Side-chain replacements in a minibinder against PhiA

A phenylalanine sits beside a histidine in a loop of the target, cell wall protein PhiA from Sordariomycetes. The surface around it includes strands bearing leucines and an arginine, along with a largely hydrophobic N-terminal stretch.

Target sequence: MQFKTLLALPVLSGLAAAAPAADAAKTPGPFQILALRSASDIHFATVNAAKSSLFLHLPHSNATCDTKSDGAATFSLTEDGELYLYSTDNPPQKLYADRSGMGQGKLGYTTGAQPPPKNGEVKGWVIDKDGNLSLDGASLLACPNSIEGAWSIWVSAGVANPAGNEGCLGFSARTTEVEKPNSCTYTS

Starting binder, 66 residues: PSLKEILEPPDRQLEAAYEELRRNAAALDATGKLSPEAVEDLLLNAEFEAFMEYMRQRKEAKRRAQ

The predicted pose of the binder on its target:
């Protein structure tokens, strides 16, 4: 059964004054993420995945993909609020966040049967009405001067300088649905 | 990373649009009629729409060059 009965929702909200935001992600297919922070070096940077972590402006992800990659990672969000790197093959790669005092907002992914860290949160990922991804309302933080000059991505956990990183910037993680998602396995 | 990509007309048009949008947001913020958060949301949404239109035009330009 492949009928798109959810398309009736645009008709219901199609009254001219109440039209939904055109860029809102209501039914998530696979998506990429753009960092939005106006007047910053990270504005419109795509999110990369490598070494079990997420980055902005990472020159080389070295992911193994079905088609040539431009470096942007593709994600999928389950109905249970779990976030995965998009792949049509095994192993699955699931995002976690560790907002404990030890983790300080660490954002990473496991591969296959690896368990997340003890305090890793794997549920609570949501895309809001504007299409922004957050972990149960917590925004994302990008910290400069990581590997190869990239910015490392963290979940905000009330720590301005997670793991001693200075110069971090908050950003809105705007999701962009991808019609022809590239299946990749990202490095660990 | 070349100055060519920065200075090509589509990139200049996008940067000019961003500068105009930031000026408009600053003027709106100065009125005090909206919270700083609401002004930022309007700015980010407007910049996103400009970026998506830029990417659409760039994709079509590549198709026509084929």
């Amino acid at each position: 059964m492949q009928f798109k009965t959810l398309l009736a929702l645009p008709v219901l909200s199609g009254l001219a004054a109440a039209a939904p935001a055109a860029d809102a992600a209501k039914t998530p297919g696979p998506f990429q993420i753009l960092a939005l922070r106006s007047a910053s070096d990270i504005h419109f940077a795509t999110v990369n995945a490598a070494k079990s972590s997420l980055f902005l402006h990472l020159p080389h992800s070295n992911a193994t993909c079905d088609t040539k990659s431009d470096g942007a990672a593709t994600f999928s969000l389950t109905e249970d609020g779990e976030l995965y790197l998009y792949s049509t093959d095994n192993p699955p790669q699931k995002l976690y966040a560790d907002r404990s005092g030890m983790g300080q907002g660490k954002l990473g992914y496991t591969t296959g049967a690896q368990p997340p860290p003890k305090n890793g949160e794997v549920k609570g990922w949501v895309i809001d009405k504007d299409g922004n991804l957050s972990l149960d309302g917590a925004s994302l933080l990008a910290c400069p001067n990581s590997i190869e000059g990239a910015w490392s991505i963290w979940v905000s956990a009330g720590v301005a300088n997670p793991a001693g990183n200075e110069g971090c910037l908050g950003f809105s993680a705007r999701t962009t649905e991808v019609e022809k998602p590239n299946s990749c396995t990202y490095t660990s | 990373p070349s100055l060519k990509e920065i200075l090509e007309p589509p990139d200049r048009q996008l940067e000019a649009a961003y500068e105009e949008l930031r000026r408009n947001a600053a003027a709106l913020d100065a009125t005090g009629k909206l919270s700083p958060e609401a002004v930022e949301d309007l700015l980010l949404n407007a910049e996103f729409e400009a970026f998506m239109e830029y990417m659409r035009q760039r994709k079509e330009a590549k198709r026509r060059a084929q």

All structures and binding effects described here came from computation, and none was measured. Each mutant was compared with the parent, meaning the best design up to that point.

1. Binder Glu47, in helix 2, was changed to Ser. The starting design could not be placed reliably on the target, so the glutamate had no assignable partners. Predicted affinity declined, and the parent was kept. The mutant could not be placed either, leaving no structural explanation.

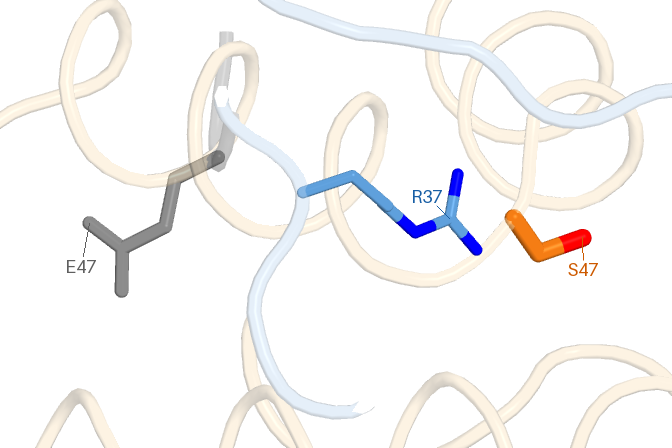
Binder Glu47 to Ser near target Arg37, overlaid with the old side chain in gray, the new one in orange and target residues in blue. The close-ups each come from a single predicted structure, whose polar contacts are dashed; some don't hold up in repeat predictions, and the text doesn't count them.

2. Binder Lys33 to Gly, in a loop, was combined with Asn45 to Glu and Glu49 to Lys in helix 2, all positions without defined contacts. Computed binding stayed put, and none was carried forward. Glu45 formed a salt bridge with target Arg174, while Gly33 and Lys49 found no lasting partner. The charge pair brought no net benefit in this combination.

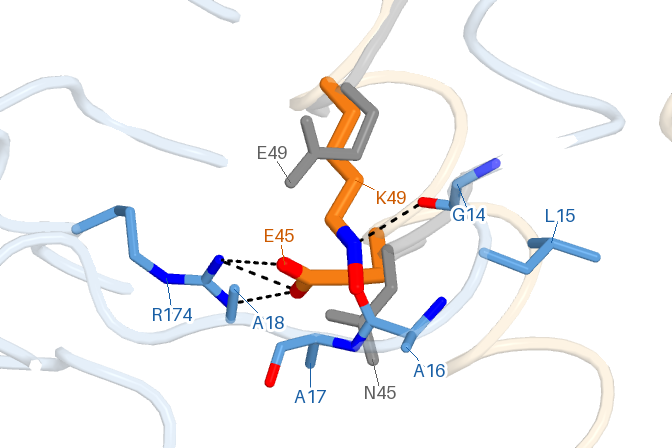
Binder Asn45 to Glu and Glu49 to Lys, with target Gly14 through Ala18 and Arg174.

3. Binder Asn45, still without a known partner, was changed to Tyr. Set against the parent, the mutant was predicted to bind less well and was dropped. No dependable binding geometry emerged to show why the ring was unfavorable.

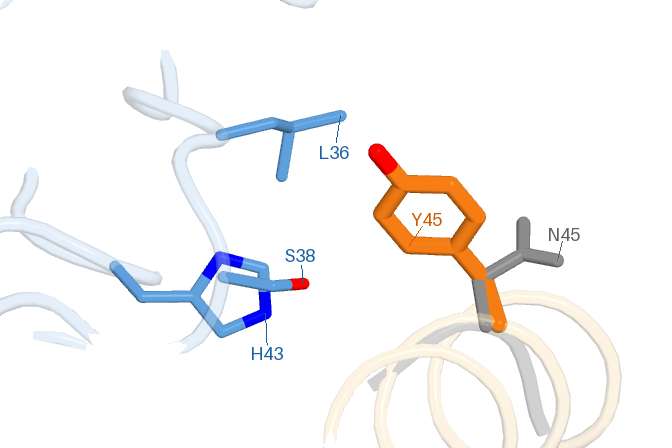
Binder Asn45 to Tyr, with target Leu36, Ser38 and His43.

4. Binder Asn45 to Arg and Glu49 to Lys added positive charge to helix 2, whose contacts remained undefined. The prediction was probably indistinguishable from that for the parent, which was retained. The extra charge did not settle the binder into a clear position.

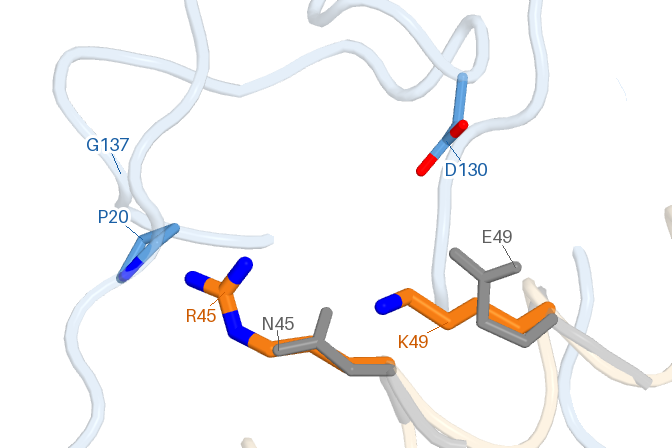
Binder Asn45 to Arg and Glu49 to Lys, with target Pro20, Asp130 and Gly137.

5. Binder Asn24 to Gln in helix 1 came with Phe51 to Arg in helix 2, neither old residue having assignable contacts. Following these replacements, the binder was expected to bind far more tightly, and it became the parent. Gln24 hydrogen-bonded to the backbone of target Pro10 and Leu12 and lay against Leu12, while Arg51 rested on target Phe44. Glutamine's extra methylene may have brought its amide within reach of the backbone, but the credit cannot be divided between the two changes.

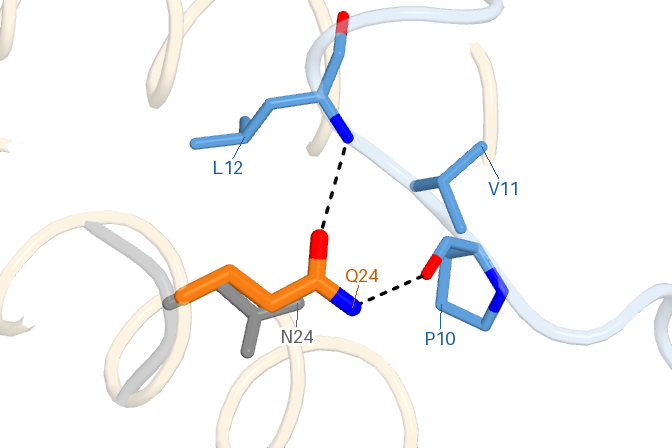
Binder Asn24 to Gln, with target Pro10, Val11 and Leu12.

6. Binder Pro10 to Leu and Leu14 to Phe in helix 1 were joined by Asp41 to Asn in helix 2. Of the old residues, only Leu14 reached the target, grazing Leu7. The modelled association was far stronger than in the parent, and all three were carried forward. Leu10 packed against target Phe3, Phe14 met Leu7 and Phe44, and Asn41 hydrogen-bonded to Asp130. The binder shifted, bringing its Gln24 and Leu42 onto target Leu15 and its Phe48 onto Leu34, while its Arg22 left Ala39. Added nonpolar surface and the removal of a negative charge near target Asp130 could both have helped.

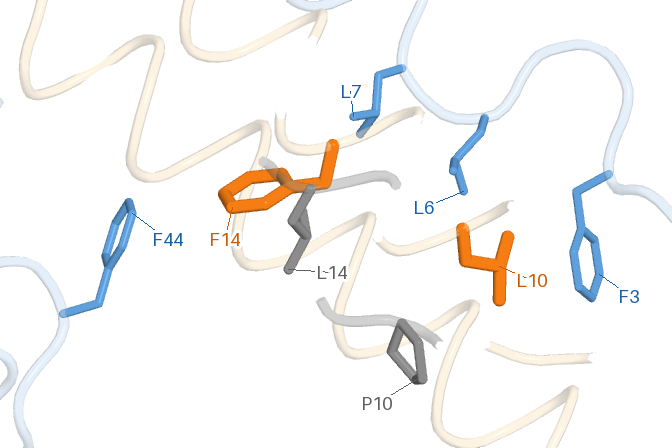
Binder Leu14 to Phe and Pro10 to Leu, with target Phe3, Leu6, Leu7 and Phe44.

7. Binder Gln13 to Ser and Phe14 to Asp altered neighbors in helix 1. Gln13 had brushed target Phe3, Leu6 and Leu7, and Phe14 had packed against Leu7 and Phe44. Predicted affinity fell sharply, and the pair was discarded. The binder no longer had a reliable placement. A carboxylate in this hydrophobic patch seems the likelier cause, although the serine may have contributed.

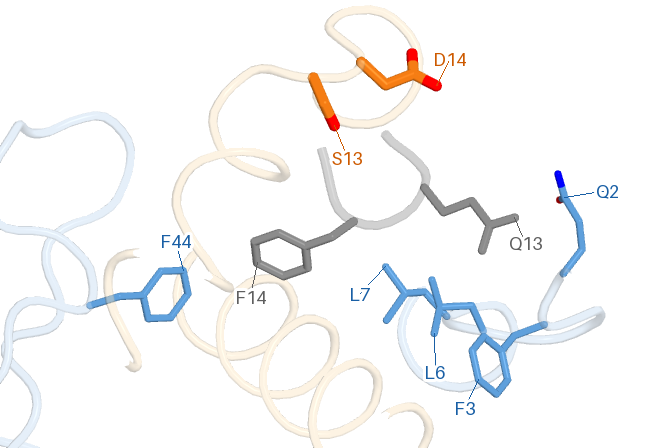
Binder Gln13 to Ser and Phe14 to Asp, with target Phe3, Leu6, Leu7 and Phe44.

8. Binder Phe48 to Gln and Gln57 to Leu both lay in helix 2. Phe48 had covered target Leu34, Leu36, Arg174 and Thr176, whereas Gln57 only skimmed Phe3 and Leu6. Computed binding went down steeply, so the parent stood. No convincing complex remained. A flexible amide was probably a poor substitute for a ring lying across the strands, though neither replacement was tested alone.

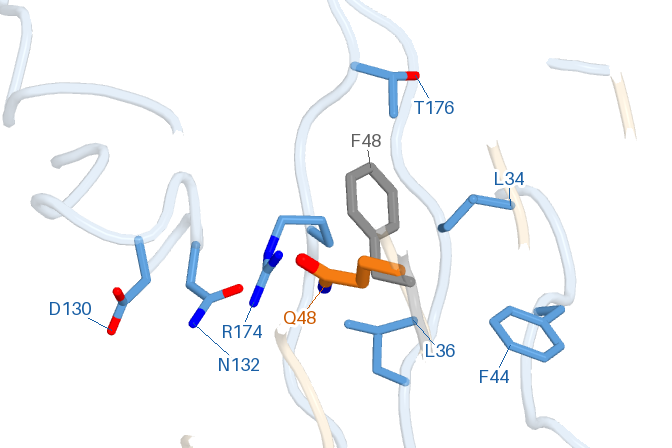
Binder Phe48 to Gln, with target residues including Leu34, Leu36, Arg174 and Thr176.

9. Binder Arg22, which hydrogen-bonded from helix 1 to target Ser38, was changed to Tyr. Its predicted binding proved far inferior to the parent's, and arginine stayed. Tyr22 leaned on target Ala39 without making that hydrogen bond, and binder Gln24 lost touch with target Leu15. A rigid ring may fit this loop poorly, but the contacts do not fully account for so large an effect.

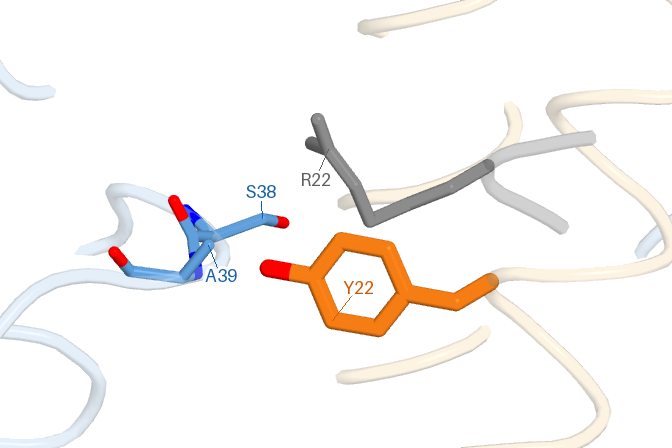
Binder Arg22 to Tyr, with target Ser38 and Ala39.

10. Binder Arg51, resting on target Phe44 from helix 2, was changed to Tyr. The prediction pointed to tighter binding, and this mutant became the parent. Tyr51 packed against both Leu34 and Phe44 of the target, suggesting that a ring suited this nonpolar surface better than a charged chain. The binder moved as well, its Phe14 and Ala17 leaving target Leu7 and its Gln24 leaving Leu15.

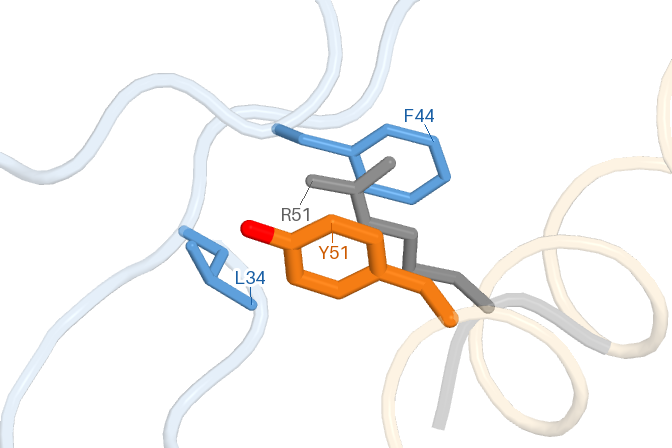
Binder Arg51 to Tyr, with target Leu34 and Phe44.

11. Binder Phe14, now packed against target Phe44 alone, was changed to Leu. After this replacement the binder was expected to hold far less tightly, and the parent was kept. Leu14 made no persistent contact. In the shifted complex, binder Tyr18 left target Ala39 and His43 for Phe44, binder Glu47 settled against His43 and Phe44, and binder Phe48 lost Leu36. Hydrophobicity alone was apparently insufficient without the ring's reach and flat face.

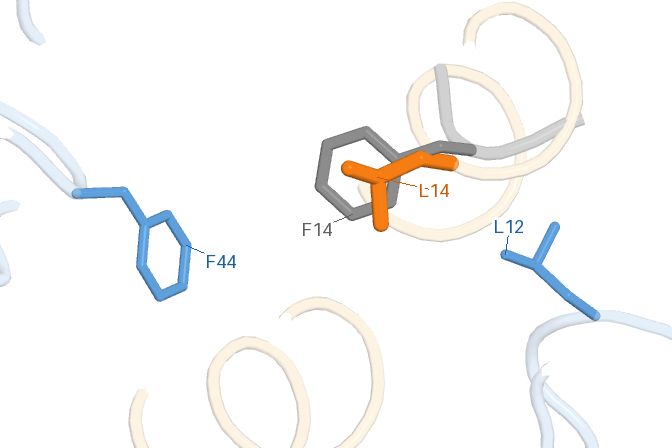
Binder Phe14 to Leu, with target Leu12 and Phe44.

12. Binder Glu20 to Asp in helix 1 accompanied Leu42 to Ile in helix 2. Glu20 had no stable partner, and Leu42 just reached target Leu12. The modelled association was about as strong as in the parent, so neither was adopted. Asp20 remained unengaged, while Ile42 packed against target Leu12 and Leu15, extra contact that yielded no evident gain.

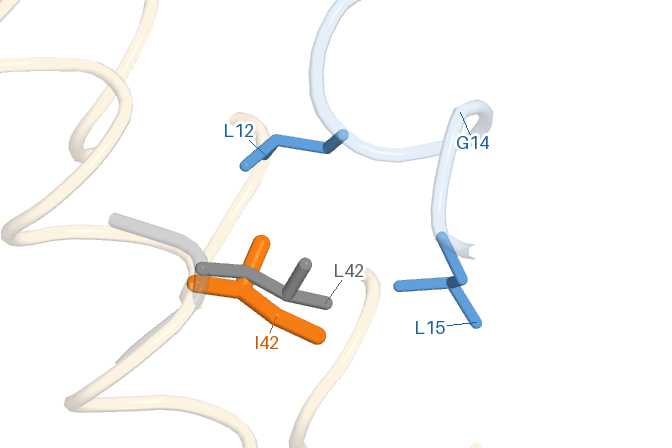
Binder Leu42 to Ile, with target Leu12, Gly14 and Leu15.

13. Binder Pro9 to Glu, in helix 1, was combined with Phe14 to Leu and Tyr51 to Phe. Pro9 had grazed target Met1, both rings had touched Phe44, and Tyr51 had also met Leu34. Predicted affinity declined greatly, and the mutant was set aside. Phe51 kept the tyrosine's partners, but Glu9 and Leu14 held none. Binder Tyr18, Glu47 and Phe48 rearranged as in mutant 11, implicating the replacement at position 14.

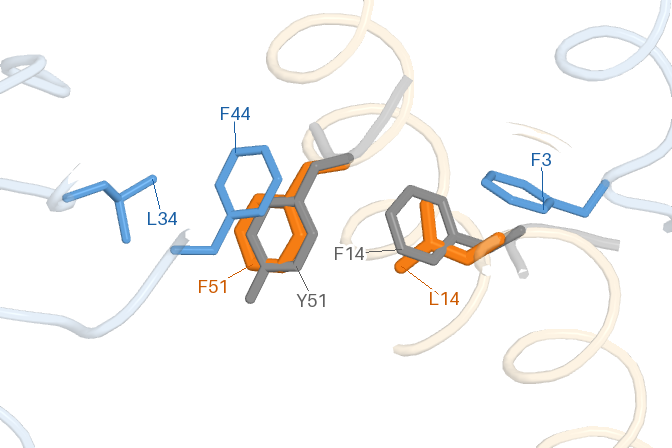
Binder Tyr51 to Phe and Phe14 to Leu, with target Phe3, Leu34 and Phe44.

14. Binder Leu43, in helix 2 and in light contact with target Leu12 and Ser38, was changed to Arg. Computed binding went down, and leucine was retained. Arg43 lay against Ser38 and hydrogen-bonded to it. The binder shifted, its Ala17 meeting target Pro10 and its Arg22 losing the bond to Ser38. One arginine seems merely to have displaced another, perhaps at the cost of crowding like charges.

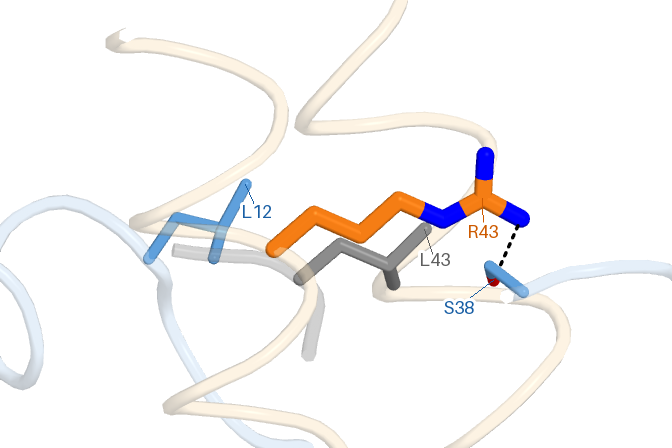
Binder Leu43 to Arg, with target Leu12 and Ser38.

15. Binder Tyr18, in helix 1, was changed to Asp. The tyrosine had hydrogen-bonded to the backbone of target Ala39 and packed against His43. Predicted binding was about level with the parent's, and the parent stayed. Asp18 scarcely reached His43, binder Glu47 now packed against that histidine, and binder Arg22 lost its bond to Ser38. Glu47 may have compensated, but neither lost hydrogen bond looked essential, which argues against blaming mutant 9 on the Ser38 bond alone.

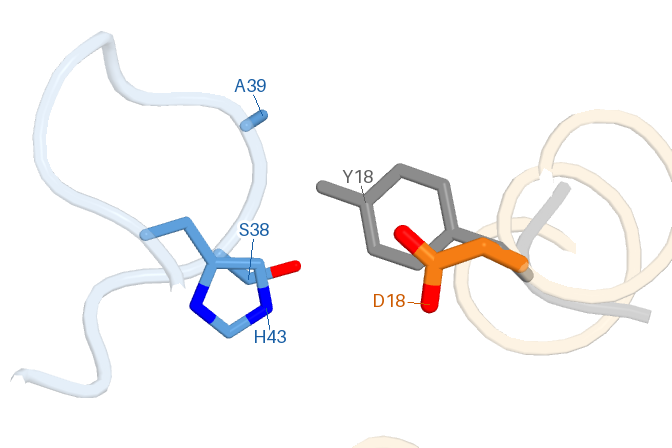
Binder Tyr18 to Asp, with target Ser38, Ala39 and His43.

16. Binder Pro9 to Glu was paired with Tyr18 to Asp, replacing a residue that brushed target Met1 and one that engaged Ala39 and His43. Computed binding was probably no different, and neither was kept. Asp18 again only skimmed His43. As the binder moved, its Glu9 and Pro1 met target Phe3, its Leu10 met Leu6, and its Gln13 hydrogen-bonded to the Lys4 backbone. These gains may have offset the separation of binder Arg22 from Ser38 and of binder Phe48 from Leu36.

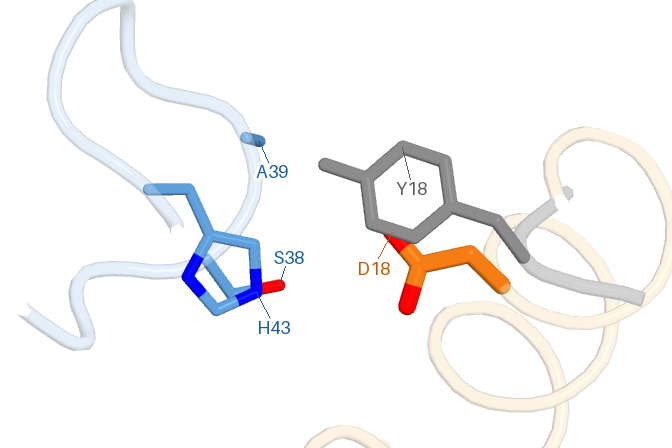
Binder Tyr18 to Asp in the double mutant, with target Ser38, Ala39 and His43.

17. Binder Pro9, with its glancing contact to target Met1, was changed to Glu alone. The resulting binder was expected to bind about as tightly as the parent, which remained in place. With a shift in position, binder Glu9 and Pro1 packed against target Phe3, binder Leu10 reached Leu6, and binder Gln13 hydrogen-bonded to the Leu7 backbone. These contacts seemed worth little, possibly because the target's N-terminal stretch is flexible.

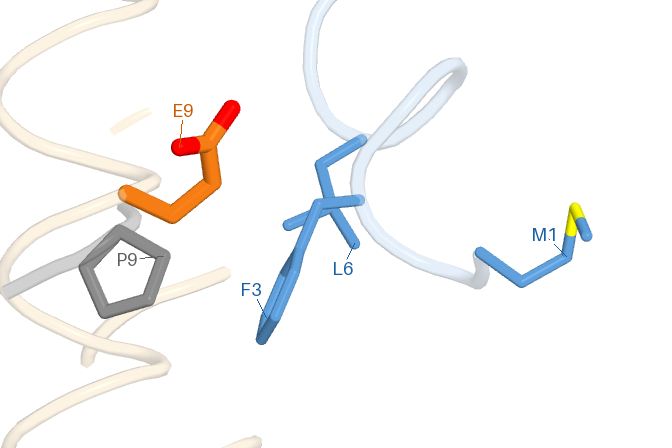
Binder Pro9 to Glu, with target Met1, Phe3 and Leu6.

18. Binder Pro9 to Glu was combined with Phe14 to Leu, where the old residues had grazed target Met1 and packed against Phe44, respectively. The modelled association was far weaker than in the parent, and the mutant was dropped. Glu9 met target Phe3, and Leu14 reached Leu7 but not Phe44. The binder shifted, its Gln13 bonding to the Leu6 backbone and its Glu47 meeting His43. Again its Tyr18 traded Ala39 and His43 for Phe44, and its Phe48 lost Leu36. Since Glu9 alone was neutral, the missing ring was the likely cause.

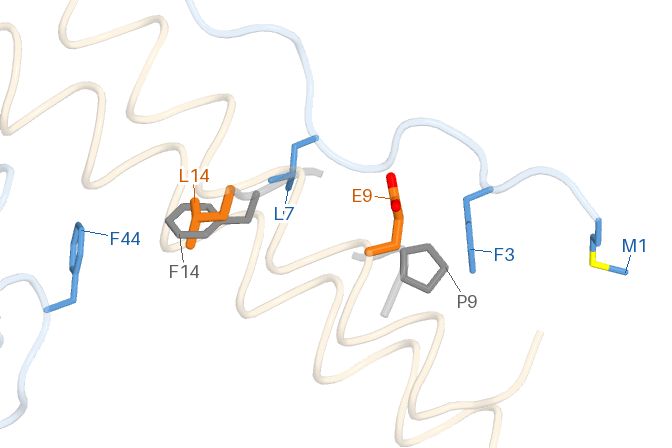
Binder Phe14 to Leu and Pro9 to Glu, with target Met1, Phe3, Leu7 and Phe44.

The best design overall was mutant 10, predicted to bind far better than the start and with a confidently modelled interface. Its net replacements were Pro10 to Leu, Leu14 to Phe, Asn24 to Gln, Asp41 to Asn and Phe51 to Tyr.

Final sequence: PSLKEILEPLDRQFEAAYEELRRQAAALDATGKLSPEAVENLLLNAEFEAYMEYMRQRKEAKRRAQ

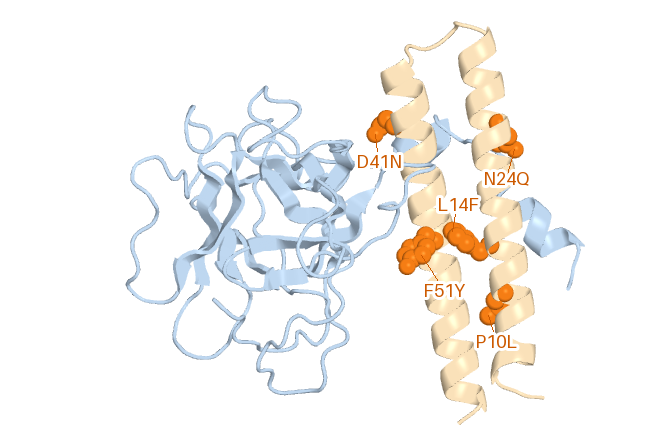
The whole final complex, with the target in pale blue, the binder in pale orange and side chains differing from the start as orange spheres.

The predictions favor aromatic rings at binder positions 14 and 51 against target Phe44, and probably another at 48 across Leu34, Leu36, Arg174 and Thr176. The evidence is firmest for Phe14. Binder Leu44 and Met52 extend this nonpolar face. Around it, the favored design offers hydrogen bonds from Gln24 to the backbone of target Pro10 and Leu12, from Arg22 to Ser38, from Glu47 to Ser38 and His43, and from Asn45 to Arg174. Binder positions 9, 18, 20 and 42 tolerated the replacements tried, and extra contacts there did not ensure better predicted binding. The predictions disfavor leucine at 14, tyrosine at 22 and arginine at 43, and, in the starting background, serine at 47 and tyrosine at 45. The double mutants also caution against polar side chains in place of the rings at 14 and 48.